User: The target is lysine racemase from Oenococcus oeni.

Target sequence: EAIHRSTRIEFSKSSLAYNVQYTKQVSGAKTLWLAVKSNAYGHGLLQVSKIARECGVDGLAVSVLDEGIAIRQAGIDDFILILGPIDVKYAPIASKYHFLTTVSSLDWLKSADKILGKEKLSVNLAVDTGMNRIGVRSKKDLKDEIEFLQEHSDHFSYDGIFTHFASSDNPDDHYFQRQKNRWYELIDGLIMPRYVHVMNSGAAMYHSKELPGCNSIARVGTVVYGVEPSEGVLGPIDKLKPVFELKSALTFVKKIPAGEGISYGSKFVTSRDTWIGTLPIGYGDGWLAEYQDFQLLIDGQKCRQVGQIAMDQMMVALPHEYPIGTEVTLIGKSGKYENTLYDLHKHSGVPPWKITVAFSDRLKRMVV

Starting nanobody, numbered sequentially along the chain: AVQLQASGGGFVQPGGSLRLSCAASGFTFDDYTMNWFRQAPGKEREFVSTINKIGATTYYASSVKGRFTISRDNSKNTVYLQMNSLRAEDTATYYCAAKTNRSEFTPRYDYWGQGTQVTVSS

Predicted structure:
Amino acid sequence: EAIHRSTRIEFSKSSLAYNVQYTKQVSGAKTLWLAVKSNAYGHGLLQVSKIARECGVDGLAVSVLDEGIAIRQAGIDDFILILGPIDVKYAPIASKYHFLTTVSSLDWLKSADKILGKEKLSVNLAVDTGMNRIGVRSKKDLKDEIEFLQEHSDHFSYDGIFTHFASSDNPDDHYFQRQKNRWYELIDGLIMPRYVHVMNSGAAMYHSKELPGCNSIARVGTVVYGVEPSEGVLGPIDKLKPVFELKSALTFVKKIPAGEGISYGSKFVTSRDTWIGTLPIGYGDGWLAEYQDFQLLIDGQKCRQVGQIAMDQMMVALPHEYPIGTEVTLIGKSGKYENTLYDLHKHSGVPPWKITVAFSDRLKRMVV
Amino acid sequence: AVQLQASGGGFVQPGGSLRLSCAASGFTFDDYTMNWFRQAPGKEREFVSTINKIGATTYYASSVKGRFTISRDNSKNTVYLQMNSLRAEDTATYYCAAKTNRSEFTPRYDYWGQGTQVTVSS
Repeated sequence: EAIHRSTRIEFSKSSLAYNVQYTKQVSGAKTLWLAVKSNAYGHGLLQVSKIARECGVDGLAVSVLDEGIAIRQAGIDDFILILGPIDVKYAPIASKYHFLTTVSSLDWLKSADKILGKEKLSVNLAVDTGMNRIGVRSKKDLKDEIEFLQEHSDHFSYDGIFTHFASSDNPDDHYFQRQKNRWYELIDGLIMPRYVHVMNSGAAMYHSKELPGCNSIARVGTVVYGVEPSEGVLGPIDKLKPVFELKSALTFVKKIPAGEGISYGSKFVTSRDTWIGTLPIGYGDGWLAEYQDFQLLIDGQKCRQVGQIAMDQMMVALPHEYPIGTEVTLIGKSGKYENTLYDLHKHSGVPPWKITVAFSDRLKRMVV
Repeated sequence: AVQLQASGGGFVQPGGSLRLSCAASGFTFDDYTMNWFRQAPGKEREFVSTINKIGATTYYASSVKGRFTISRDNSKNTVYLQMNSLRAEDTATYYCAAKTNRSEFTPRYDYWGQGTQVTVSS
């Protein structure tokens, strides 16, 4: 992180806590597992994981083994689910770090059985109902996995089972209904483990009542990070709180005569004598080139970003001279105006989670 | 008085195109998700497409995805449906509808237009 400059993400602990409670209330889920994969959706793996429990999060979900290890190495002993399949040779490591570990095939279990030694692995069985990513696809294969786990209980604990819905936020719910029906067909008559978790953000918010017996756990990211999963199509867009603001400050200010070009290629040309400010953020920080011309907020006023965004800096047109050090809000509130991830999505075509995941390691993050 | 005035329907051959418009008045258009539905005689009304209030996010029924495009112009208080590669089964009355999700007590669809007829016939 670049800790010696003004450009920063201010992450709101209180907003995260509010969104967790709101999600539990709407979904009826008693248990919420927060996805912290991809650097906690760009918000900082360790800083989000450290505050998650006090925000009402009951467990953490990551996509790869190394994300889980990093959390454990930071001294966090919370519940951790590894959602992505791991190479079988790392099964003993997953056991030693106490991860609920996702398994997609009987062959994986048979191979792990040979190498676990004295270790006992907590197993989360993946069921593919139509995402077509991971998991078994037939009742026979699922039943064979469950039987294998029971016959080898010295090495395995059957603790979880899940599926993932591909279209839970779509107003056309035909595919959601197909996956739901397939899920209940596949599990009918089978022994169920402690953790049955099928609800992603859309399922939790829009379909929980349609998932009897399988709706106690919400495994969510998007909604807790303050993004309405359908961006207002199926649910209220402004009930969730934004979890962060992105701020910077002017480092240089000058008046540019009419007719001068700004930044690479001189693609923006002043039409009149114009005050131009410079701020230390660019696409090297994850403020992508697609965000060019977005309205920034300064002193409660809208100020257009002008010229091509450089790797480390960009320019903004000012209505008058501002002092060096004047705060600039890129995402967040200034006076009566607010820039949201939805505003940037409309401007750029880049969806909210892709905006935040793109924030680089250089961009300073702090909890407020 | 709230009005949603749909227009642009008509007769078209299979493979042809039509553009529907729905002009809104009497409410703050920018606060609403805009939707298209259709109903063929003897059938239930079915979802066609949705666009969020910001205009960034769209959804389509699987039967029209890739052929229909929803858009909106908030400066004109109008939502559009561009229909390409039309088929006989697209024959229906097309309705626009407005929805706000400001509160859990808000009706699912607050306002409905009168509809415009689309007939696809060889």

All structures and mutation effects here are computed predictions, not measurements.

What does T50V in the binder's CDR2 do?

Reply: Predicted affinity is essentially unchanged, so the starting design remains the parent. Threonine rests against target P171 and V233, while the similarly sized valine keeps only V233. Elsewhere, binder K99 and N101 gain hydrogen bonds and S62 loses its own.

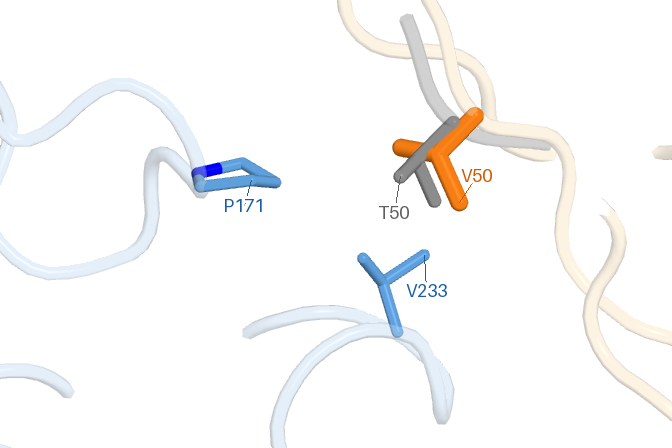
T50V beside target P171 and V233, with the old side chain gray, the new one orange and target residues blue. These views use one predicted model apiece and draw its polar contacts as dashes; some don't hold up in repeat predictions, and the text doesn't count them.

User: And T50I?

Reply: This mutant also ties with the parent, which stays. Isoleucine likewise meets target V233 but loses P171. Binder K99 gains a hydrogen bond, while F47 and Y59 give up some contacts.

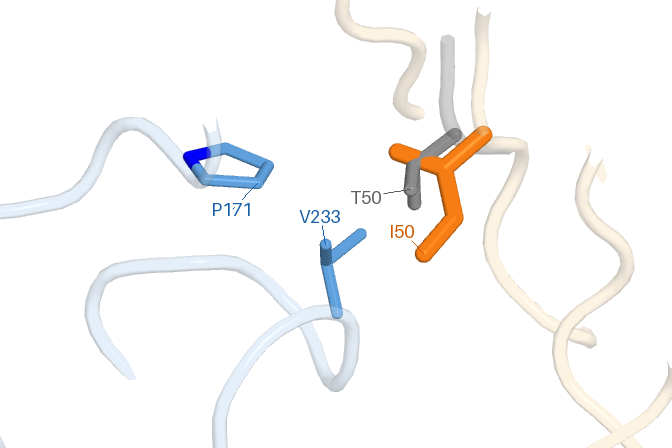
T50I beside target P171 and V233.

User: What about T50A?

Reply: Predicted affinity is higher, and this becomes the parent. Alanine only grazes target P171 and V233, but binder T33 now leans on V233. Since neither branched replacement helps, a smaller residue may let this target loop settle more comfortably.

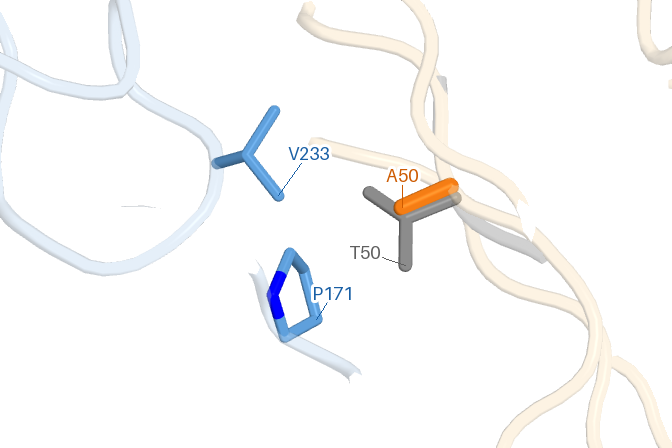
T50A beside target P171 and V233.

User: What happens with T33Q, A56E and R102L, one in each CDR?

Reply: Together they are expected to reduce affinity sharply, and are dropped. In the parent, T33 contacts target G232 and V233, A56 lies against H345 and K346, and R102 brushes P236 and K239. The mutant cannot be placed reliably on the target, and no single mutation can be blamed.

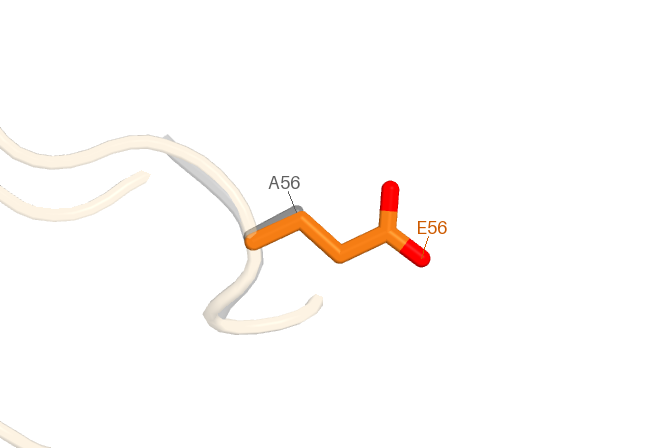
A56E, with the parent overlaid on the new pose and no target residue near enough to draw.

User: How about N35H in CDR1, with A56G and T57K in CDR2?

Reply: This mutant is superior by the score, and all three mutations carry forward. H35 lightly touches target V233, where asparagine has no steady contact. G56 trades packing against target H345 and K346 for a backbone hydrogen bond to H345. K57 loses threonine's hydrogen bond to target E231 but lies along both E231 and H345. Its positive charge may suit the glutamate, though the individual effects cannot be separated.

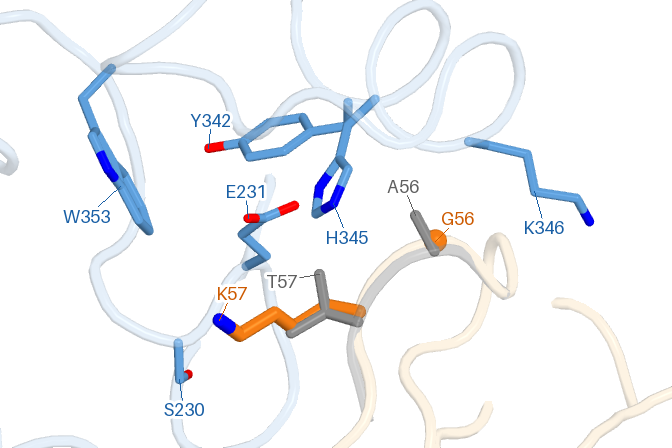
T57K and A56G near target E231, H345 and K346.

User: What does K99Y in CDR3 do?

Reply: Predicted affinity is lower, so K99 stays. Lysine skims target V233 and L234, whereas tyrosine presses against L234 and G235 and hydrogen-bonds to the L234 backbone. However, binder G56 and Y59 lose hydrogen bonds to target H345 and D169, respectively. The ring may gain local contact at the expense of the wider fit.

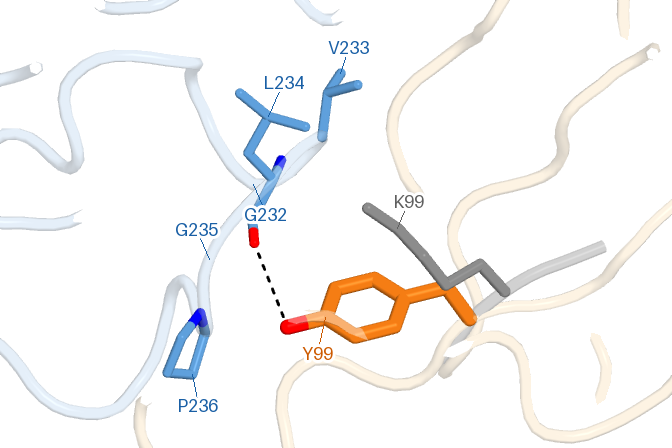
K99Y beside the target loop from G232 to P236.

User: And N52D in CDR2?

Reply: It is far inferior by the score, and is discarded. N52 hydrogen-bonds to the backbone of target E231, while the mutant has no dependable docked position. Aspartate has a similar shape but lacks the amide's hydrogen-bond donor and brings negative charge near a glutamate, either of which could explain the drop.

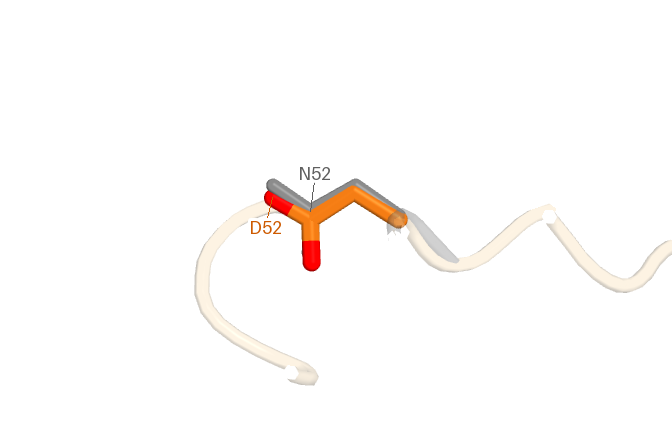
N52D, with the parent overlaid on the new pose and no target residue near enough to draw.

User: What about S103I in CDR3?

Reply: Expected affinity hardly moves, and the parent is retained. Serine sits against target P236, which isoleucine only brushes despite its bulk. Binder E104 picks up contact with target V26, to no net benefit.

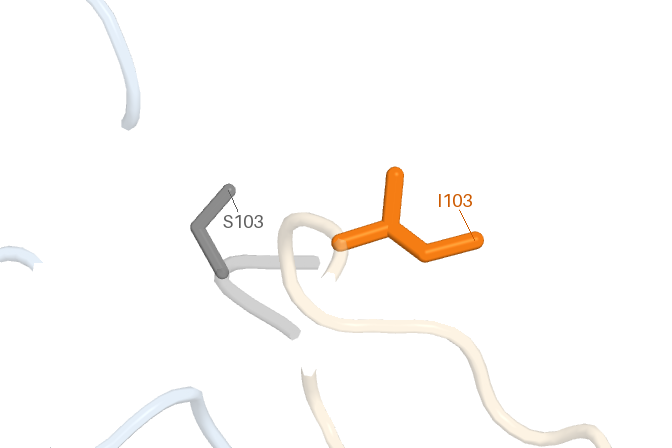
S103I, with the parent overlaid on the new pose and no target residue within drawing range.

User: And S103G?

Reply: This mutation is expected to enhance affinity, and joins the parent. Glycine makes only glancing contact with target P236 and K239, but binder T33 gains a hydrogen bond to the target V233 backbone, and binder K99 settles against L234. Glycine's flexibility may help CDR3 seat itself.

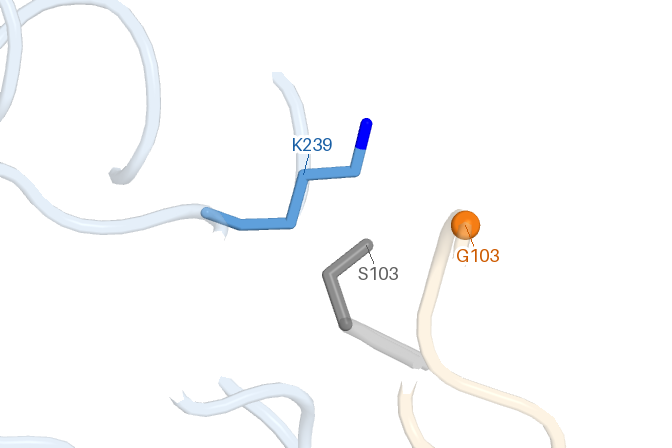
S103G near target K239, with the parent overlaid on the new pose.

User: How does T33K in CDR1 fare?

Reply: It is inferior by the score, so the parent stands. Threonine touches target V233 and hydrogen-bonds to its backbone. Lysine instead bonds to the backbones of G232, L234 and G235, while binder K99 loses contact with L234. The cost of confining a long, charged side chain may outweigh the new bonds.

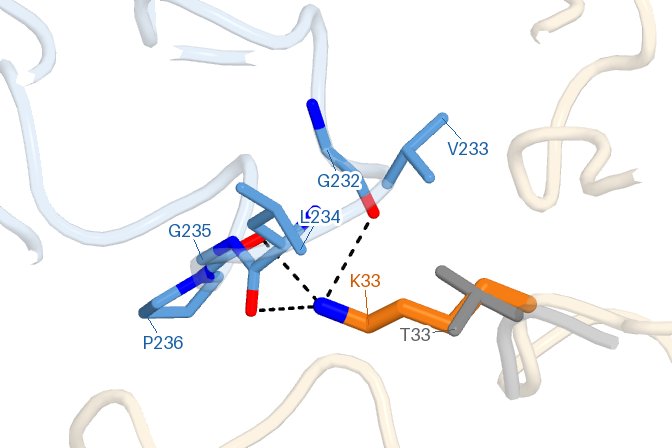
T33K beside the target loop from G232 to P236.

User: What about T33M?

Reply: Predicted affinity is much lower, and the mutation is dropped. Methionine lies against target G232 and V233 without threonine's hydrogen bond. It may crowd the site as lysine seems to, with no polar bonds of its own to compensate.

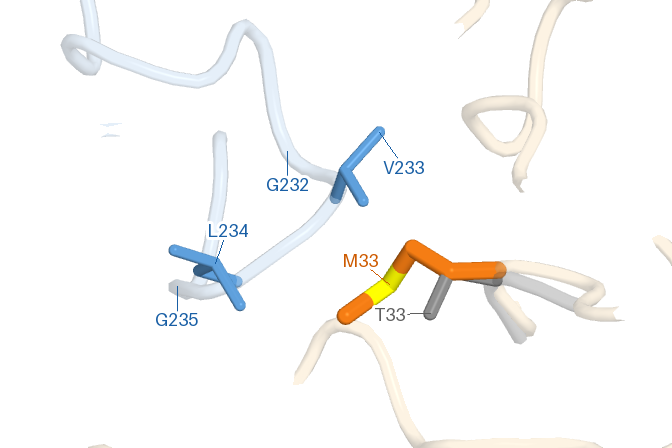
T33M beside the target loop from G232 to G235.

User: And T33A?

Reply: Predicted affinity is higher, making this the parent. Alanine keeps the packing against target V233 and gives up the hydrogen bond, with no contact changes elsewhere. Alongside the lysine and methionine results, this suggests that small size matters more here than hydrogen bonding.

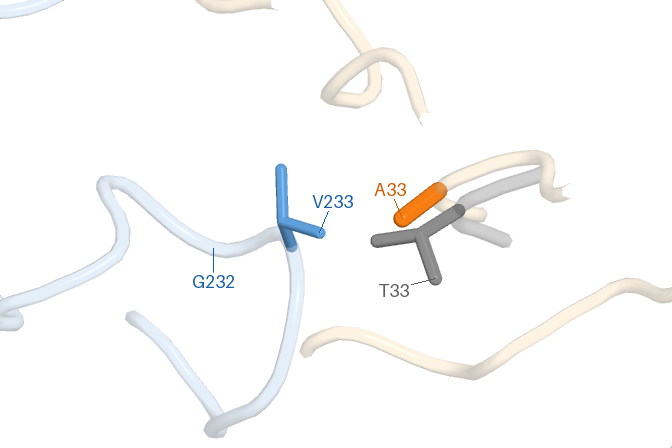
T33A beside target G232 and V233.

User: What does K57R in CDR2 do?

Reply: Mutant and parent are about level by the score, so K57 stays. Arginine preserves the charge and the contact with target E231, but loses H345. Binder G56 and Y59 lose hydrogen bonds, perhaps offset by a new backbone bond between binder N101 and target D238.

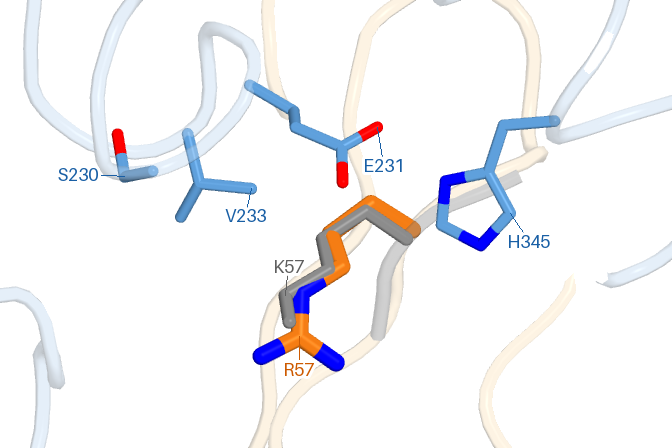
K57R near target S230, E231, V233 and H345.

User: How about K53W in the same loop?

Reply: Tryptophan is expected to enhance affinity, and is carried forward. Lysine scarcely reaches target I237, whereas the broad indole ring rests against G232, I237 and Y342. Other contacts hold, so the gain plausibly comes from covering this largely nonpolar patch.

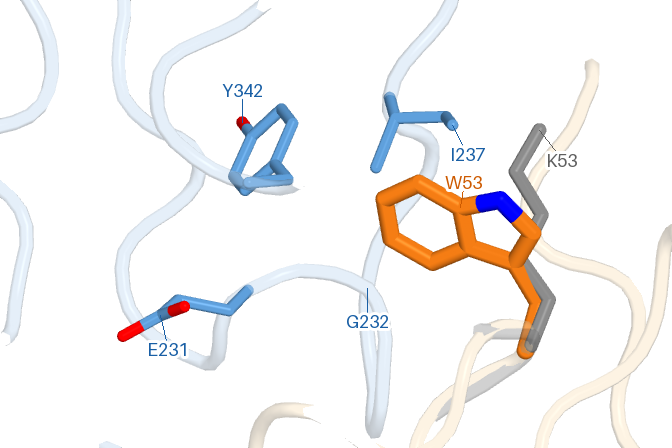
K53W near target E231, G232, I237 and Y342.

User: And F105I in CDR3?

Reply: Predicted affinity is about the same, and F105 remains. Phenylalanine contacts target Y206 and L234, while isoleucine meets M205, Y206 and P236. Binder R102 loses its salt bridge to target D238, yet either hydrophobic residue appears acceptable.

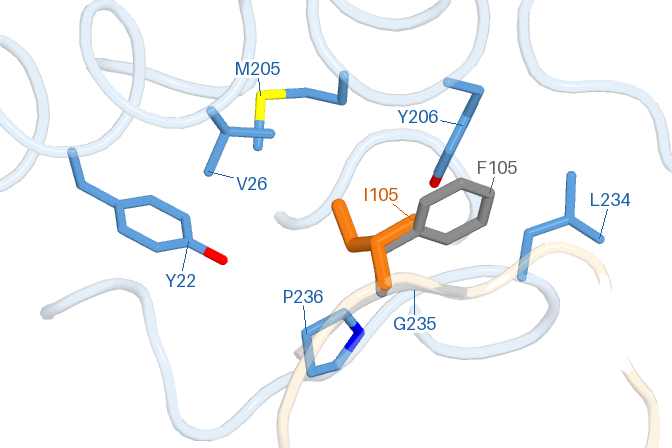
F105I near target M205, Y206, L234 and P236.

User: What happens with G56N and G103N together?

Reply: The pair is expected to reduce affinity, so both glycines stay. N56 still hydrogen-bonds to target H345 and adds packing against H345 and K346, but binder K57 loses H345. N103 only brushes target P236 and lacks the backbone hydrogen bond that G103 makes to target D238 in this parent. Either position may need glycine's compactness or flexibility, but this mutant cannot show which.

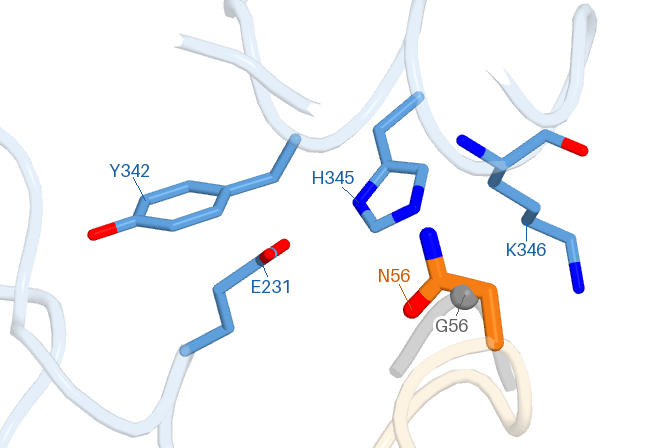
G56N near target E231, Y342, H345 and K346.

User: Which design is best overall?

Reply: The one carrying T33A, N35H, T50A, K53W, A56G, T57K and S103G. Its predicted affinity is far higher than the starting design's, and its interface is modelled with confidence.

Final sequence: AVQLQASGGGFVQPGGSLRLSCAASGFTFDDYAMHWFRQAPGKEREFVSAINWIGGKTYYASSVKGRFTISRDNSKNTVYLQMNSLRAEDTATYYCAAKTNRGEFTPRYDYWGQGTQVTVSS

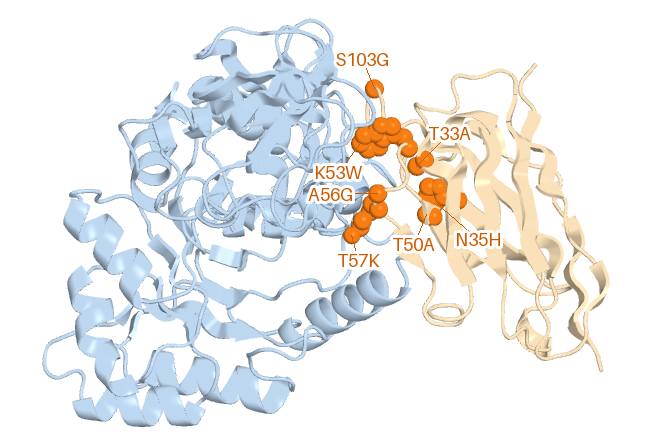
The final complex, with the target pale blue, the binder pale orange and side chains that differ from the start as orange spheres.

User: What does this target want from a binder?

Reply: The predictions favor a close fit around the target loop from S230 to D238. In CDR2, that means an amide at 52 for the target E231 backbone, a large aromatic at 53 against I237 and Y342, and lysine or arginine at 57 beside E231. Binder I54 and G56 meet the target helix bearing Y342, H345 and K346, while binder H35, F47 and Y59 cover the target stretch from D169 to D172. In CDR3, N101, R102 and G103 engage target I237 and D238, and a hydrophobic residue at 105 meets target Y206.

The predictions also favor small binder residues: alanine at 33 and 50, glycine at 103 and, less certainly, glycine at 56. They disfavor long side chains at 33, aspartate at 52 and tyrosine at 99, even where the replacement adds local contacts.